Variants of a minibinder against ribosomal protein uL14

The target was the large ribosomal subunit protein uL14 from Saccharolobus solfataricus: MSEKIQVLGSRKGLTPALQHYSVVNVADNSGGKEAMIIGVYGYRGVLRRVPFANIADMVMVSIKKGTPEVRKQKFRAVIVRQRMPYRRPDGTWISFEDNAVVIINPDGTPKGTEVRGPIAREAAERWPKIASLATLVV

The starting minibinder was: GSKSETSFSLGFEDKELFDRIVEEAKKRGARWDEKKKAFLLQNEDYVIAFYDNGKPPYRIRVAVKNNNKKSDKEASQALKEASQLLEEIKRAVQ

Here is the predicted structure of the unmutated complex.
């Protein structure tokens, strides 16, 4: 538990935070409630079938629960909360009680208009349009 | 209802820093809770819990209370207030 602190950007010897088939919450009001990760985009937005995803990564998800308009469809999304602790440069770590994403359009803008709950600073810094919808960045 | 989006935790490797944070929290009203084995700084809306398990990381959990009685906006505001208080305490001890 405390020994499983992730260092962002490092993959060596670490248990992954999120991977293919991880089920996550949808933190926005886009219509989704639960989503499954089916792909992780690599650096510069190129879809790659990598086994791991971390906070602030863009992923491809399939909506498992939500409104009929979005259910069973695939969307791009950004990881804004993760359960697996990760270490910040100041020597602290942070963790959340769930894994969560915000659904985005292909152009990078959020699909919804609101984000529920806190989002990680790392996601807010990388995704300013998501940050503008957040009430709390931690 | 469980709203898992109404909390987060911070961990500290430095015991001396963590102890200074706890002492500042105690000055602001944090009290020992035997059931949780933690100091709690709380009101009716939120709790900040300070855990020391004898080894790093030393954990601080920030969470909303009475979540089932709050709208999403009220819960978000409570979590924000708790987060701001913790940041104030952290700044006060460096």
């Amino acid at each position: 538990m405390s020994e499983k602190i992730q260092v962002l950007g490092s993959r060596k010897g670490l248990t992954p935070a999120l991977q293919h088939y991880s089920v996550v919450n949808v933190a926005d009001n886009s219509g989704g409630k639960e989503a499954m990760i089916i792909g992780v985009y690599g650096y510069r937005g190129v879809l790659r079938r990598v086994p791991f995803a971390n906070i602030a990564d863009m992923v491809m998800v399939s909506i498992k629960k939500g409104t009929p308009e979005v259910r069973k469809q695939k969307f791009r999304a950004v990881i804004v909360r993760q359960r697996m602790p990760y270490r910040r440069p100041d020597g602290t770590w942070i963790s959340f009680e769930d894994n969560a994403v915000v659904i985005i359009n292909p152009d990078g803008t959020p699909k919804g208009t609101e984000v529920r709950g806190p989002i990680a600073r790392e996601a807010a810094e990388r995704w300013p349009k998501i940050a503008s919808l957040a009430t709390l960045v931690v | 209802g469980s709203k898992s989006e109404t909390s987060f935790s911070l961990g500290f490797e430095d015991k001396e820093l963590f102890d200074r944070i706890v002492e500042e929290a105690k000055k602001r009203g944090a009290r020992w809770d035997e059931k949780k084995k933690a100091f709690l700084l709380q009101n009716e809306d939120y709790v900040i819990a300070f855990y020391d398990n004898g080894k790093p990381p030393y954990r601080i959990r920030v969470a909303v209370k009475n979540n089932n009685k709050k709208s999403d906006k009220e819960a978000s505001q409570a979590l924000k207030e708790a987060s701001q208080l913790l940041e104030e305490i952290k700044r006060a001890v460096q």

Every structure and every change in binding described here was computed, and none was measured.

The first mutant was Asn68→Glu, in a binder loop that made no steady contact with the target. Predicted binding was slightly stronger, and this became the working design. Glu68 found no lasting partner either, so the contacts did not explain the gain.

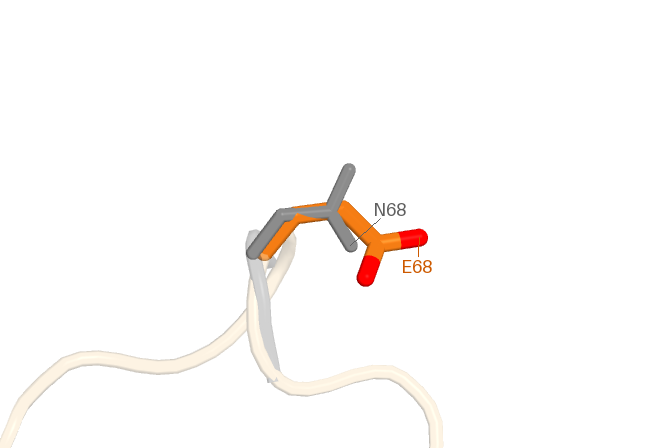
Asn68→Glu, with the old side chain in gray and the new in orange; target residues, blue in close-ups, were too distant to draw here. These views use one predicted model apiece and draw its polar contacts as dashes; the text goes by what most predictions agree on, which may be fewer bonds.

Next came Thr6→Phe/Phe8→Tyr/Arg59→Gln. On the binder, Thr6 sat in a loop without a steady partner, while Phe8, in the first strand, lay against target Phe96 and Val138, and Arg59, in the fifth strand, rested on target Trp93. The combination was expected to enhance affinity, and all three swaps entered the working design. Tyr8 and Gln59 kept their predecessors' partners, and Phe6 now covered target Arg116 and Gly117, although binder Ser4 let go of target Asp98. A flat ring can lie well against the exposed backbone of a glycine, which may have helped, but no single swap could be credited.

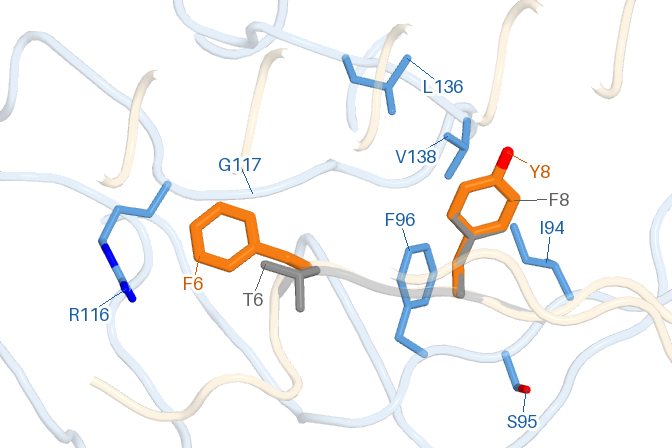
Phe8→Tyr and Thr6→Phe, with target Phe96, Arg116, Gly117 and Val138 among the residues drawn.

Glu13→Gln removed the charge from a binder loop residue that formed a salt bridge with target Arg87. Predicted binding was essentially unchanged, and the working design stood. Gln13 only grazed Arg87 and its surroundings, while binder Pro57 and Gln59 picked up contacts near the target's N terminus. Either the bridge was worth little, or those contacts made up for it.

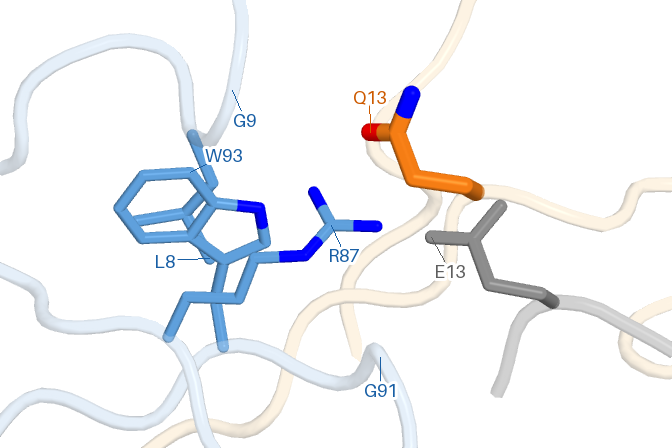
Glu13→Gln beside target Leu8, Gly9, Arg87, Gly91 and Trp93.

Glu5→Gln neutralized another binder loop residue, one that paired with target Arg116 but also sat near the like charge of target Asp98. This made no real difference to predicted affinity, so Glu5 stayed. The glutamine hardly reached either residue. Plausibly, losing an attraction and a repulsion together left the balance where it was.

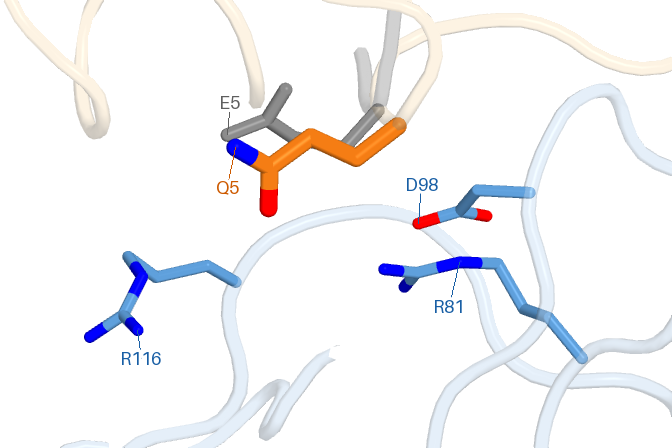
Glu5→Gln with target Arg81, Asp98 and Arg116.

In the binder's first strand, Phe12→Ser took away a ring that leaned on target Thr92. Modelled binding held level, and the swap was not kept. Serine still touched Thr92, suggesting that this contact did not need a large side chain.

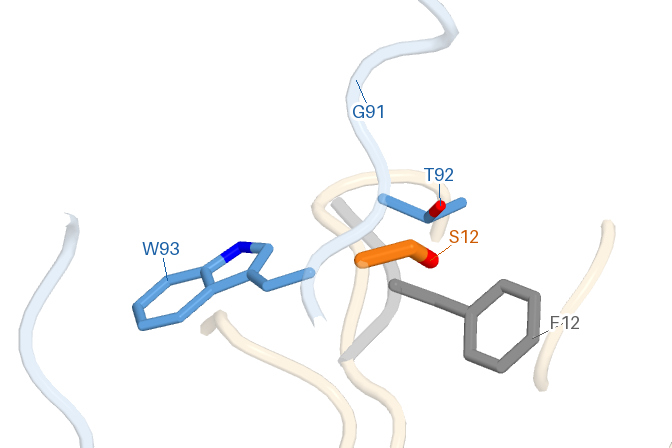
Phe12→Ser next to target Gly91, Thr92 and Trp93.

The mutant Phe6→Asn/Leu10→Met/Asp72→Gln changed three parts of the binder. Phe6 had covered target Arg116 and Gly117, Leu10 in the first strand had met target Ile94, and Asp72 in the second helix had formed a salt bridge with target Arg116. Predicted binding came out about the same, leaving the working design as it was. Asn6 had no steady contact, Met10 still met Ile94, and Gln72 touched Arg116 without a charge pair. Binder Glu5 also lost its bridge to that arginine, while binder Lys36 and Tyr51 reached the target's N terminus. Those gains may have offset the losses, but the ring at position 6 did not appear indispensable.

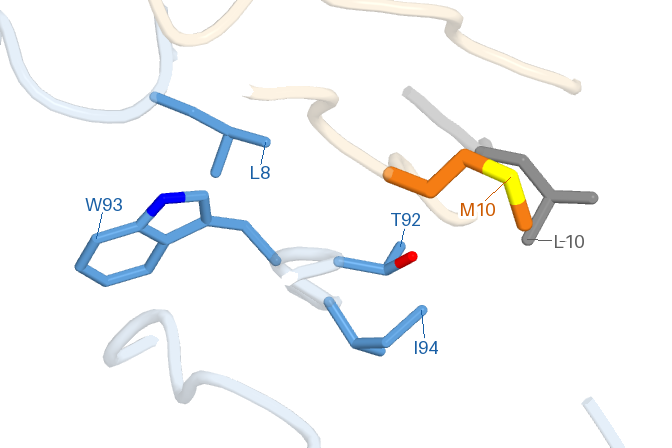
Leu10→Met among target Leu8, Thr92, Trp93 and Ile94.

Leu79→Arg fell in the binder's second helix, where leucine nestled against target Pro118 and Leu136. Predicted binding was weaker, and leucine was retained. Arginine reached the same two residues, but the salt bridges from binder Glu5 and Asp72 to target Arg116 both disappeared. A positive charge probably suited this hydrophobic patch poorly, and it may have disturbed the pairing around Arg116.

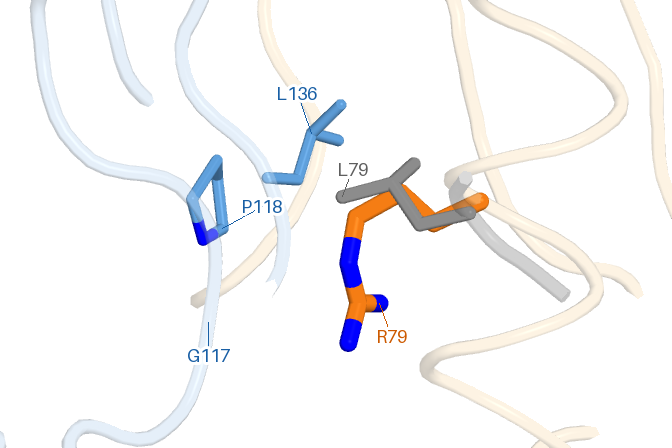
Leu79→Arg facing target Gly117, Pro118 and Leu136.

Then came Ser4→His/Glu13→Ser/Ser76→Leu. In the binder's loops, Ser4 had touched target Glu97 and Glu13 had paired with target Arg87; in its second helix, Ser76 had just brushed target Gly117 and Thr135. The trio was expected to reduce affinity slightly and was set aside. His4 added a hydrogen bond to Glu97 and Leu76 settled onto Gly117 and Thr135, but Ser13 lost the bridge, and binder Ser83 came off target Leu136. The bulkier leucine may have shifted the helix, though the swaps' effects could not be separated.

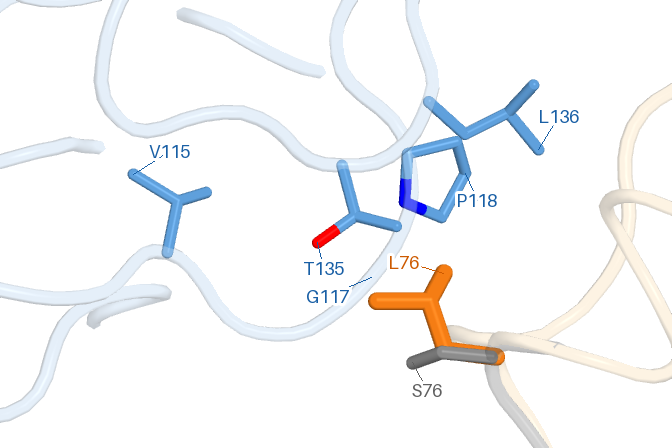
Ser76→Leu, with the old binder overlaid on the new pose, near target Gly117, Pro118, Thr135 and Leu136.

Phe6→Leu/Gly11→Trp/Lys80→Thr replaced the binder's ring over target Arg116 and Gly117, a strand glycine whose backbone hydrogen-bonded to that of target Trp93, and a helix lysine that skimmed target Thr135 and Leu136. Computed affinity fell, and none of these was carried forward. Leu6 and Thr80 made only glancing contact, and binder Asp72 lost its bridge to target Arg116. Trp11 kept the backbone bond, hydrogen-bonded to target Ser95 and spread across target Met1, Ile5, Leu8, Trp93 and Ile94. Fitting so large a ring beside the paired strands may have carried a cost, or the other swaps may have outweighed its added contacts.

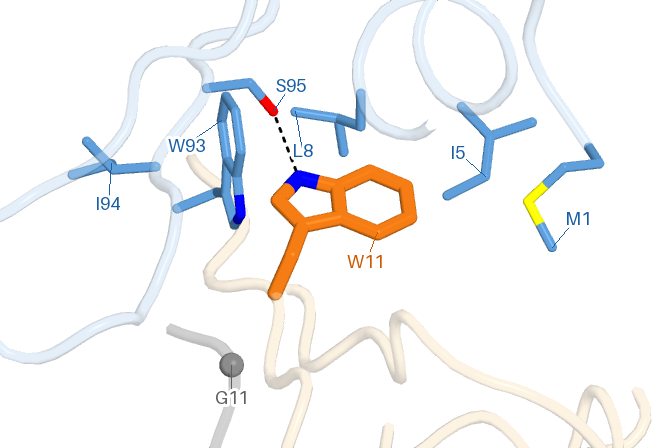
Gly11→Trp amid target Met1, Ile5, Leu8, Trp93, Ile94 and Ser95.

Ser7→His altered a residue in the binder's first strand that both touched and hydrogen-bonded to target Glu97. The prediction was for weaker binding, so serine remained. Histidine still lay against Glu97, but the hydrogen bond was gone. The short hydroxyl probably had a reach and angle that the larger ring could not reproduce.

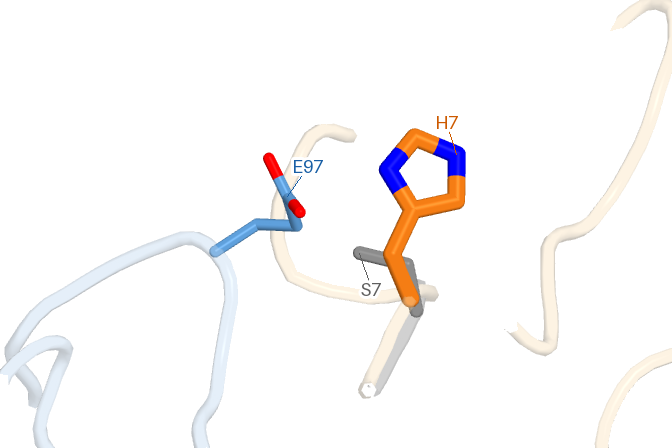
Ser7→His opposite target Glu97.

With Phe12→Tyr, the binder's ring on target Thr92 acquired a hydroxyl. Expected affinity scarcely moved, and the working design kept phenylalanine. Tyrosine met Thr92 just as phenylalanine and serine had, which again pointed to a tolerant position.

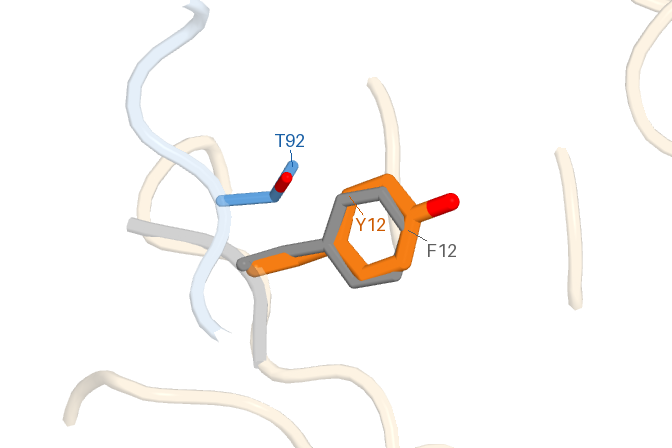
Phe12→Tyr alongside target Thr92.

Phe6→Tyr made the same chemical change to the binder's loop ring over target Arg116 and Gly117. Predicted binding was neither clearly stronger nor weaker, and Phe6 stayed. Tyrosine held on to Gly117 but not Arg116, which also lost its bridge from binder Asp72. Some contact with this arginine could apparently be given up at little cost.

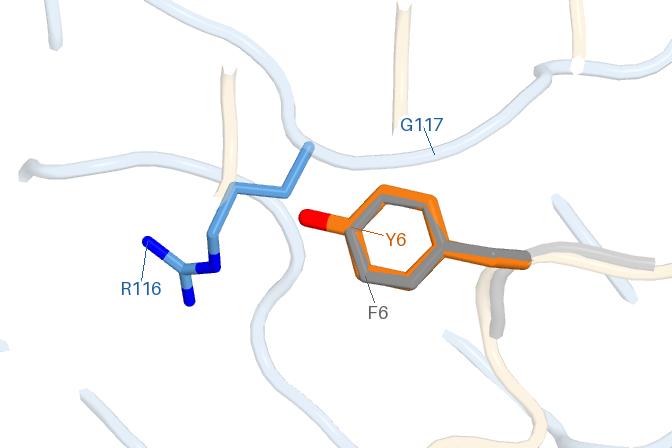
Phe6→Tyr with target Arg116 and Gly117.

Pro57→Phe changed a binder loop residue that rested on target Trp93. This swap was expected to enhance affinity, and it joined the working design. Phenylalanine kept Trp93 and extended to target Ile5 and Pro85. Elsewhere, binder Lys36 paired with target Glu3, binder Tyr51 met target Lys4, and binder Leu10 took over from Phe12 on target Thr92. The larger ring likely filled a hydrophobic surface that proline had only partly covered, perhaps also steadying the target's N-terminal segment.

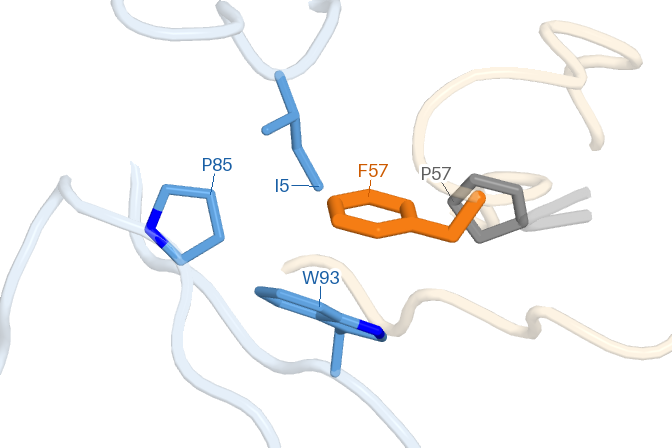
Pro57→Phe against target Ile5, Pro85 and Trp93.

Tyr8→Phe/Leu10→Trp/Glu13→Gln ran along the binder's first strand and the loop after it. Tyr8 had lain on target Phe96 and Val138, and Leu10 on target Thr92 and Ile94, while Glu13 had paired with target Arg87 and by now also touched and hydrogen-bonded to target Trp93. Predicted binding weakened, and the mutant was dropped. Phe8 and Trp10 kept the same partners, but Gln13 made only faint contact, and binder Lys36, Tyr51 and Pro56 lost contacts near the target's N terminus. Tryptophan may have been too bulky where leucine and methionine had fitted. Alternatively, Glu13, replaceable earlier, may have mattered more once it engaged Trp93, and a role for the Tyr8 hydroxyl could not be excluded.

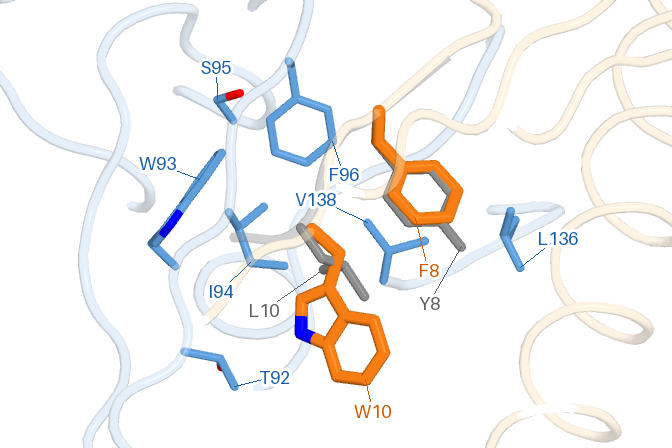
Tyr8→Phe and Leu10→Trp, with target residues including Thr92, Ile94, Phe96 and Val138.

The best design overall thus carried Thr6→Phe/Phe8→Tyr/Pro57→Phe/Arg59→Gln/Asn68→Glu, and its predicted binding was far stronger than that of the start. Its sequence was: GSKSEFSYSLGFEDKELFDRIVEEAKKRGARWDEKKKAFLLQNEDYVIAFYDNGKPFYQIRVAVKNNEKKSDKEASQALKEASQLLEEIKRAVQ

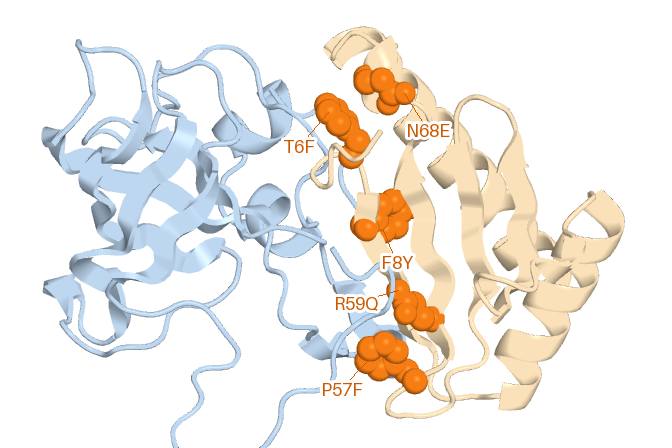
The whole final complex, with the target in pale blue, the binder in pale orange and the side chains that differ from the start as orange spheres.

So what did this target want from a binder? The predictions favored a strand paired with the target's own, through backbone bonds from binder Ser9 and Gly11 to target Ser95 and Trp93. Along that strand, the best design had a small hydrogen-bonding side chain at 7 for target Glu97, an aromatic ring at 8 for target Phe96 and Val138, and a medium-sized hydrophobic residue at 10 for target Ile94. Beyond it, the predictions favored phenylalanine at binder position 57, across target Ile5, Pro85 and Trp93, and leucine at 79, against target Pro118 and Leu136. Binder Arg61 paired with target Glu97, and acids at 5 and 72 with target Arg116, though these acids seemed replaceable and positions 6 and 12 allowed some latitude. The clearest things to avoid were arginine at 79 and histidine at 7; tryptophan at 10 or 11 was also suspect, though each appeared only alongside other swaps.